# Designing a nanobody against phosphocarrier protein HPr

The target is phosphocarrier protein HPr from Eubacteriales: MRQFDYVIKDPEGLHARPAGLLVQCAKECTSKISISTSQASADAKKLFKVMGLGVASGEKFTVTVEGKDEAVDSDKIRAFLEANL

The starting nanobody, numbered sequentially along its chain, is: QVQLQESGGGLVQPGGSLRLSCAASGSSVSRSDVGWYRQAPGKQREPVAISLLGMPPMYAEPVKGRFTISRDNAQNKVYLQMNSLKPEDTAVYYCWLYDVRARRQSWGQGTQVTVSS

Folding the sequences together gives this model.
Amino acid sequence: MRQFDYVIKDPEGLHARPAGLLVQCAKECTSKISISTSQASADAKKLFKVMGLGVASGEKFTVTVEGKDEAVDSDKIRAFLEANL
Amino acid sequence: QVQLQESGGGLVQPGGSLRLSCAASGSSVSRSDVGWYRQAPGKQREPVAISLLGMPPMYAEPVKGRFTISRDNAQNKVYLQMNSLKPEDTAVYYCWLYDVRARRQSWGQGTQVTVSS
């Protein structure tokens, strides 16, 4: 299991655009990936669940990656977030 | 100032069809992410269909196979074709647009869809 925090910089928070890009990235991974806040958790491969977390601009969320390829997949998700969000 | 104006809502029997239209001004549909959300009485607004630039459309599970989002770039419009309508589809439907360059989202005023015998 790999786990890391990320603070979203998008001024509108984790709305449809950044959520959709993240979901696309997660679907390329073989690992089980989840996004968690203090109040809720969502499968990172389900757009409408991710959007339902309601992550606001500047809020922190936790990414959890679990599977055979978790090291590679964790790095991929982190790099994607840093470059795009 | 981006303006979105929905139309095409109304009263329809179960099993019927409606086509919602959203006329956009102040932003280009062809360069924007677009979508449709709905809000039933006493419930939170929820996404129904989302079309992000460069990606296939995505649909909420209850409407998958029945609803289709599309664009008319020449007329700067977004559509939602709703088939096999059910009473649980009753809601106010809102057009959504995100201008990718301006990083600004916009909402329409909503159009009522009522599915009832």
């Amino acid at each position: 299991m790999r786990q890391f925090d990320y603070v979203i910089k998008d001024p509108e928070g984790l709305h449809a655009r950044p959520a959709g890009l993240l979901v696309q990235c997660a679907k390329e991974c073989t690992s089980k990936i989840s996004i968690s806040t203090s109040q809720a958790s969502a499968d990172a491969k389900k757009l409408f669940k991710v959007m339902g977390l309601g992550v606001a601009s500047g809020e922190k969320f936790t990414v959890t990656v679990e599977g055979k390829d978790e090291a590679v997949d964790s790095d991929k998700i982190r790099a994607f977030l840093e470059a795009n969000l | 100032q981006v303006q979105l104006q929905e139309s095409g809502g109304g009263l329809v029997q179960p099993g019927g069809s409606l086509r919602l239209s959203c006329a956009a001004s102040g932003s280009s549909v062809s360069r924007s992410d677009v979508g449709w959300y709905r809000q039933a009485p006493g419930k939170q607004r929820e996404p129904v269909a989302i079309s992000l630039l460069g990606m296939p459309p995505m649909y909420a599970e209850p409407v998958k196979g029945r609803f289709t989002i599309s664009r008319d770039n020449a007329q700067n419009k977004v559509y939602l074709q709703m088939n096999s309508l059910k009473p649980e589809d009753t809601a106010v439907y809102y057009c959504w647009l995100y201008d990718v360059r301006a990083r600004r989202q916009s909402w329409g005023q909503g159009t009522q869809v009522t599915v009832s015998s």

All structures and outcomes described here are predictions from a structural model, and none has been measured.

## Design 1

The nanobody substitutions I50->G and L52->F in CDR2, with Y98->G in CDR3, are predicted to destabilize the complex severely. Originally, I50 rests on HPr's L47 and F48, L52 on its R17 and G20, and Y98 on its H15. The variant has no reliable pose, so we cannot separate the loss of side chains from the added bulk of phenylalanine. The starting sequence remains the template, the best design so far, on which new substitutions are made.

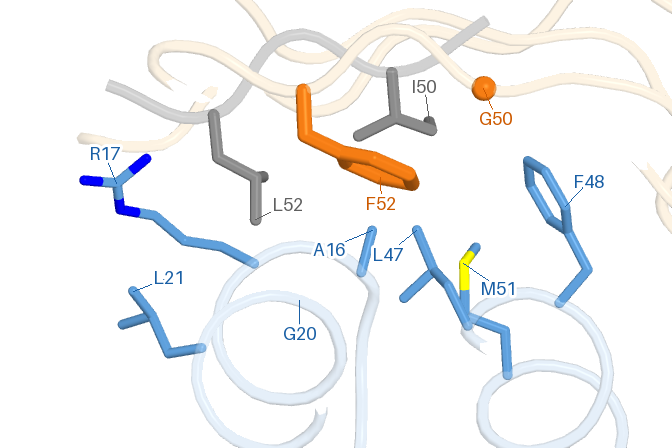
L52->F and I50->G near HPr's A16, R17, G20, L47 and F48, with old side chains in gray, new ones in orange and target residues in blue. Each close-up shows one of several predicted models, with close polar atoms joined by dashes; only those that persist from model to model count as bonds in the text.

## Design 2

Computed binding goes up with M55->I in CDR2 and V100->I in CDR3. The partners stay the same: HPr's G20 and Q24 for position 55, and its R17 for position 100. Isoleucine is less flexible than methionine and a carbon larger than valine, so either change could improve an existing fit. Both enter the template.

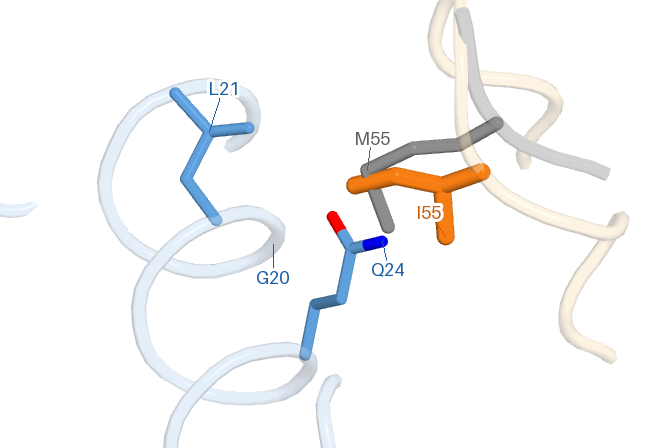
M55->I beside HPr's G20, L21 and Q24.

## Design 3

Pairing I50->L with Y98->G leaves predicted binding about level. Leucine lies against HPr's F48 and M51, where isoleucine meets L47 and F48, and glycine gives up the contact with HPr's H15. The nanobody's D33 and L52 also lose some packing around the target's R17. These losses cost surprisingly little, suggesting that the ring at 98 is dispensable here. Neither substitution is kept.

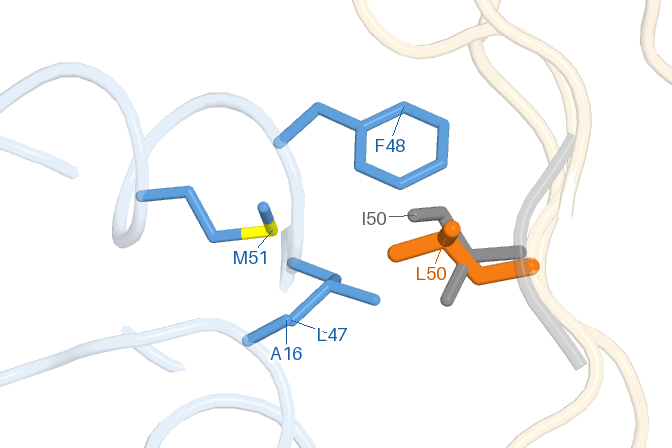
I50->L among HPr's A16, L47, F48 and M51.

## Design 4

On its own, M58->N in CDR2 is predicted to strengthen binding. Methionine touches HPr's L47, while asparagine reaches both L47 and F48. A shorter, polar side chain may sit more comfortably at the edge of this hydrophobic patch, although no new hydrogen bond accounts for the gain. N58 joins the template.

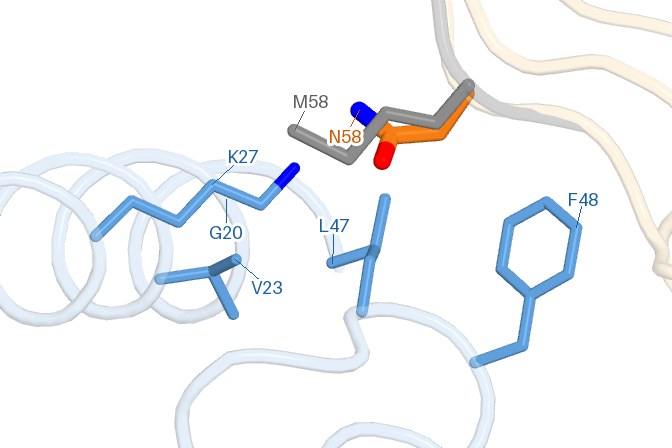
M58->N with HPr's K27, L47 and F48 nearby.

## Design 5

With Y59->F in CDR2 and I100->R, computed binding goes down. Position 59 only grazes HPr's F48, with or without its hydroxyl. R100 still lies against HPr's R17 but brings a positive charge close to another, making repulsion the likelier cause. The nanobody's Y98 also loses a hydrogen bond that it makes to HPr's E12 in the template. Both substitutions are dropped.

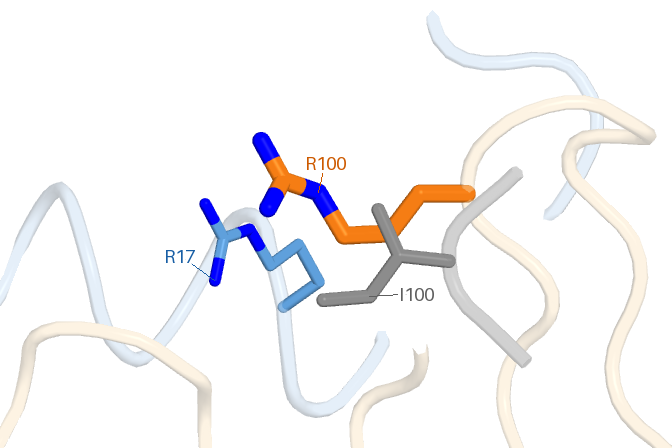
I100->R next to HPr's R17.

## Design 6

Together, L52->H and I100->E are predicted to weaken binding greatly. The template's L52 covers HPr's A16, R17 and G20; histidine instead hydrogen bonds to the A16 backbone and leans on G20 and L47. E100 forms a salt bridge with the target's R17, but the nanobody's L53 loses its backbone hydrogen bond to that arginine. The new polar contacts may not repay the cost of shedding water and disturbing the packing around R17. The template stands.

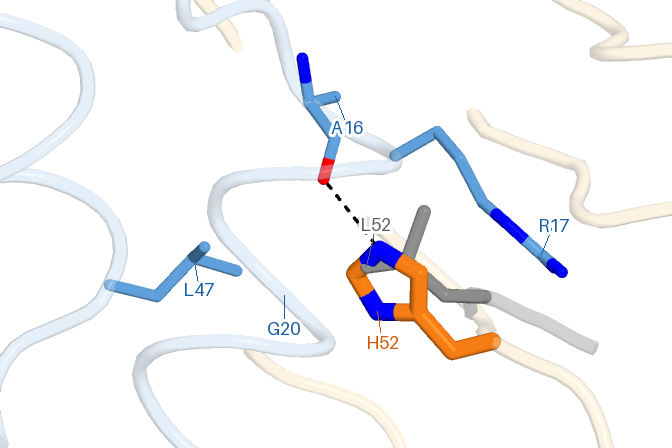
L52->H beside HPr's A16, R17, G20 and L47.

## Design 7

Computed binding falls sharply with D33->N in CDR1 plus P56->T and N58->Q in CDR2. In the template, D33 forms a salt bridge with HPr's R17, P56 brushes its Q24, and N58 meets its L47 and F48. The variant cannot be placed with confidence. Neutralizing D33 is a plausible cause, but losing the rigid proline or lengthening residue 58 could contribute. None is carried forward.

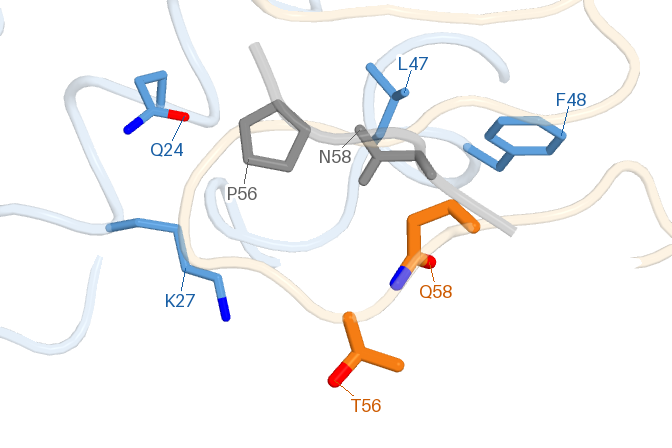
N58->Q and P56->T near HPr's Q24, K27, L47 and F48.

## Design 8

L52->W with I100->W is predicted to destabilize the complex severely. Both original side chains lie against HPr's R17, with L52 also on its A16 and G20. Tryptophans may simply be too large to fit around that helix, though there is no dependable pose to confirm a clash. The template is unchanged.

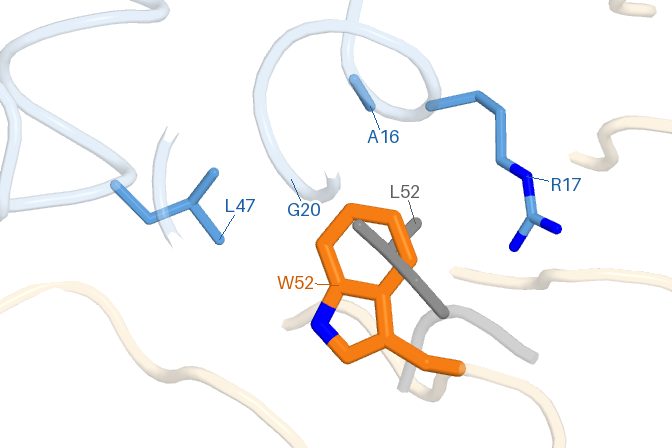
L52->W near HPr's A16, R17, G20 and L47.

## Design 9

The combination of L53->E in CDR2 and W96->M in CDR3 is predicted to weaken binding. L53 hydrogen bonds through its backbone to HPr's R17, whereas E53 hardly reaches that residue despite its complementary charge. W96 rests on HPr's A16, and methionine finds no lasting contact, perhaps because it lacks the broad ring. Either loss could matter, and both substitutions are discarded.

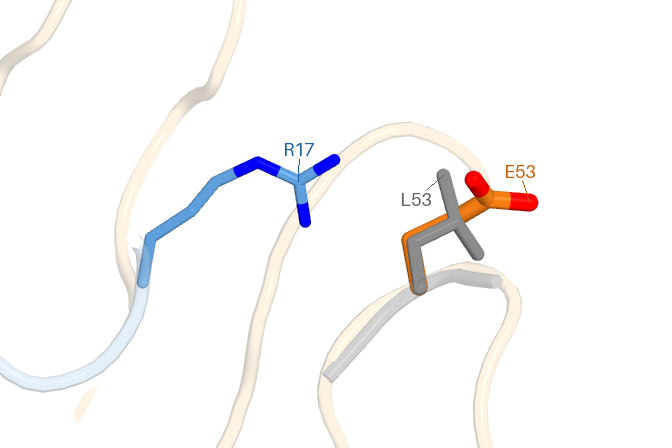
L53->E near HPr's R17.

## Design 10

Computed binding goes down with I50->F alone. The ring keeps isoleucine's current partners, HPr's F48 and M51, and adds A16. However, the nanobody's L52 comes away from the target's R17 and G20, and Y98 loses its hydrogen bond to HPr's E12. Phenylalanine suits a hydrophobic patch chemically, but it may be hard to accommodate alongside L52. The template retains I50.

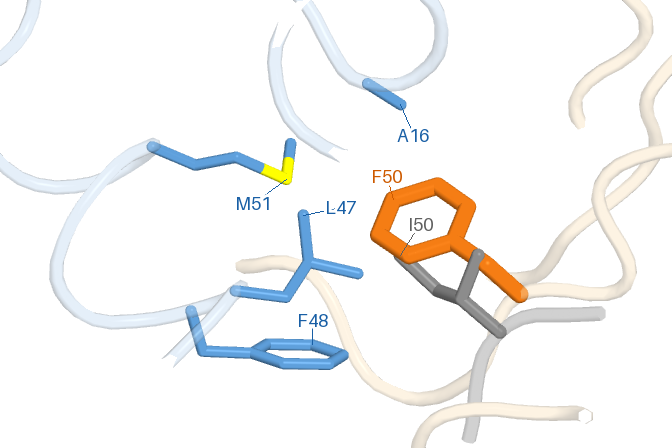
I50->F among HPr's A16, L47, F48 and M51.

## Design 11

I50->L, L53->N and Y98->R together make little difference to computed binding. L50 still meets HPr's F48 and M51, and N53 preserves the backbone hydrogen bond to its R17. R98 trades tyrosine's hydrogen bond to HPr's E12, and its packing on H15, for a salt bridge with E12, plausibly an even exchange. The nanobody's L52 loses the same contacts as in design 10, so that loss alone is unlikely to explain the earlier drop. Nothing is adopted.

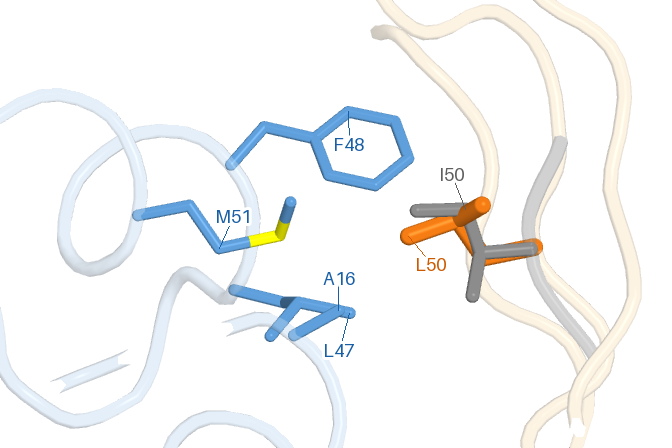
I50->L against HPr's A16, L47, F48 and M51.

## Design 12

A large drop in computed binding follows I55->Y, P56->T and I100->T. Tyrosine keeps HPr's L21 and Q24 but leaves G20, where the absence of a side chain lets I55 approach the helix closely. T56 has no stable partner, and the smaller, polar T100 only skims the target's R17, which also loses its hydrogen bond to the nanobody's L53 backbone. The fit along this helix seems to loosen, without a single clear culprit. The template stays as it is.

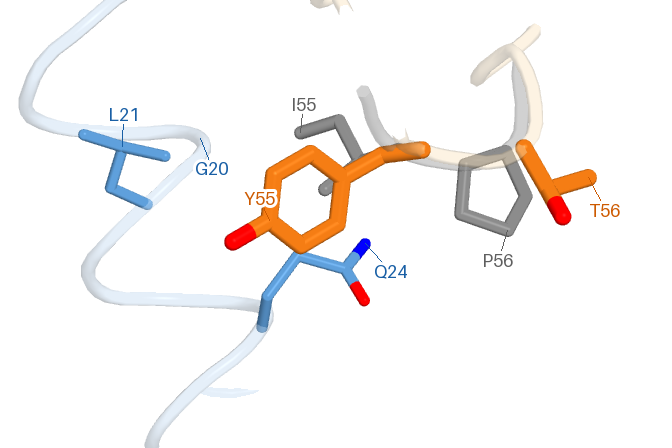
I55->Y and P56->T beside HPr's G20, L21 and Q24.

## Design 13

The single substitution L53->I has essentially no effect on predicted binding. The hydrogen bond to HPr's R17 persists, as expected for an interaction made by the backbone rather than the side chain. The template keeps L53.

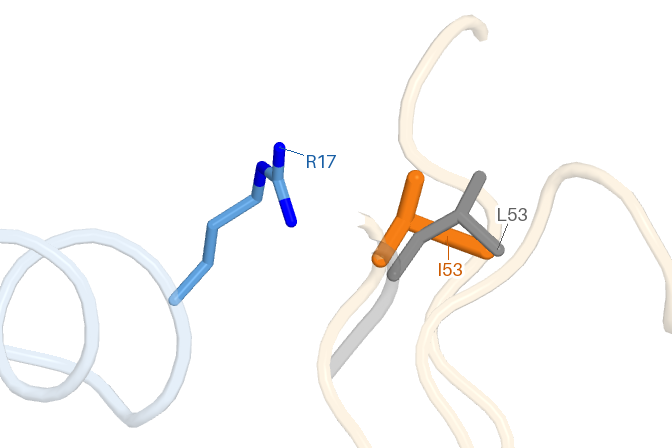
L53->I next to HPr's R17.

## Design 14

I50->F and L52->Q, with Q105->N in CDR3, are predicted to stabilize the complex. F50 now spans HPr's A16, L47, F48 and M51, while Q52 replaces leucine's packing with a hydrogen bond to the A16 backbone. Position 105 makes no steady contact before or after. Elsewhere, the nanobody's Y98 gains packing on the target's R17, and its R103 forms salt bridges with HPr's D10 and E12, although N58 slips off HPr's F48.

Since F50 alone lowers computed binding, its effect evidently depends on context. A flexible glutamine at 52 may leave room for the ring, but that pairing is never tested apart from N105. All three substitutions enter the template.

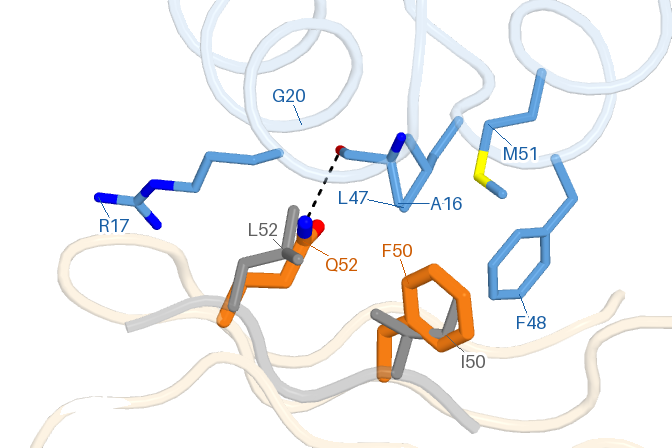
I50->F and L52->Q with HPr's A16, R17, G20, L47, F48 and M51.

## Design 15

D33->W with L53->D is predicted to weaken binding drastically. Both positions engage HPr's R17 in the template, D33 by a salt bridge and packing, L53 through its backbone. The variant has no trustworthy pose. As in design 7, the charge at 33 is gone, and an aspartate at 53 apparently cannot stand in for it and may itself be unfavorable. Neither is retained.

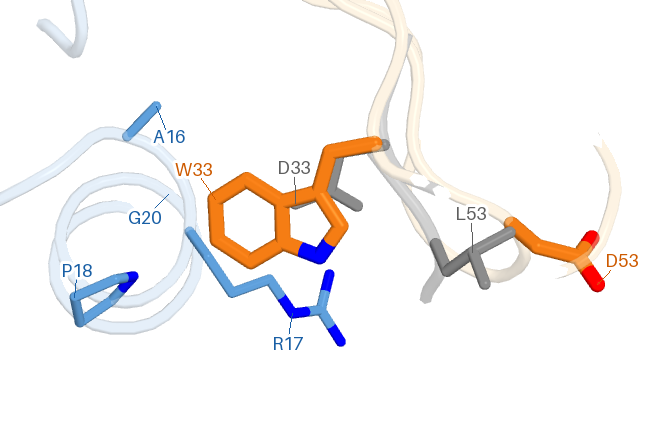
D33->W and L53->D near HPr's A16, R17, P18 and G20, with the variant laid onto the earlier design's pose.

## Design 16

Computed binding holds roughly steady with N105->Y. Where asparagine has no regular partner, tyrosine lies against HPr's H15 and A16 and hydrogen bonds to H15 and to the backbone of A16 and R17. Meanwhile, the target's E12 loses its hydrogen bond to the nanobody's Y98 and its salt bridge to R103. The gains and losses may cancel, and N105 stays.

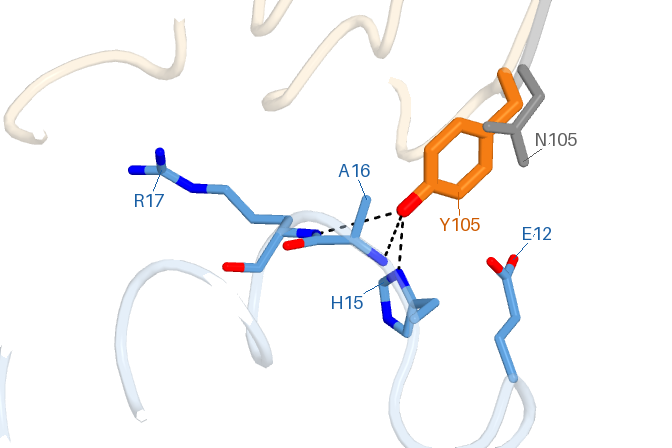
N105->Y beside HPr's E12, H15, A16 and R17.

## What HPr wants from a binder

Design 14 is the best overall, with a confidently modelled interface and much stronger predicted binding than the start. It carries I50->F, L52->Q, M55->I, M58->N, V100->I and Q105->N.

Its sequence is: QVQLQESGGGLVQPGGSLRLSCAASGSSVSRSDVGWYRQAPGKQREPVAFSQLGIPPNYAEPVKGRFTISRDNAQNKVYLQMNSLKPEDTAVYYCWLYDIRARRNSWGQGTQVTVSS

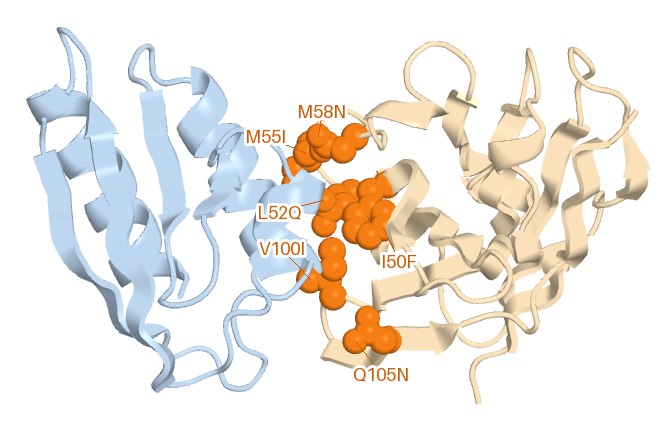
The whole final complex, with HPr in pale blue, the nanobody in pale orange and the side chains that differ from the start as orange spheres.

The predictions favor surrounding HPr's R17 with an acidic side chain at nanobody position 33, a backbone hydrogen bond from 53 and a medium-sized aliphatic residue at 100. They also favor hydrophobic cover for the target's A16, L47, F48 and M51. F50 supplies much of it when accompanied by Q52 and N105, with W96, the compact N58 and framework residues P47 and A60 around it. I55 fits against HPr's G20 and L21.

At the edges, the modelled charges are complementary: the nanobody's R103 meets HPr's D10 and E12, and its E61 meets HPr's K46, though neither residue is varied. Nanobody positions 98 and 105 appear more tolerant.

The predictions disfavor designs that remove D33 or P56, put an aromatic ring at 52 or 55, add an acid at 53, or make 100 charged, polar or very bulky. All of these warnings come from combined substitutions, so individual blame is uncertain. An added contact is favored only when the rest of the interface can accommodate it.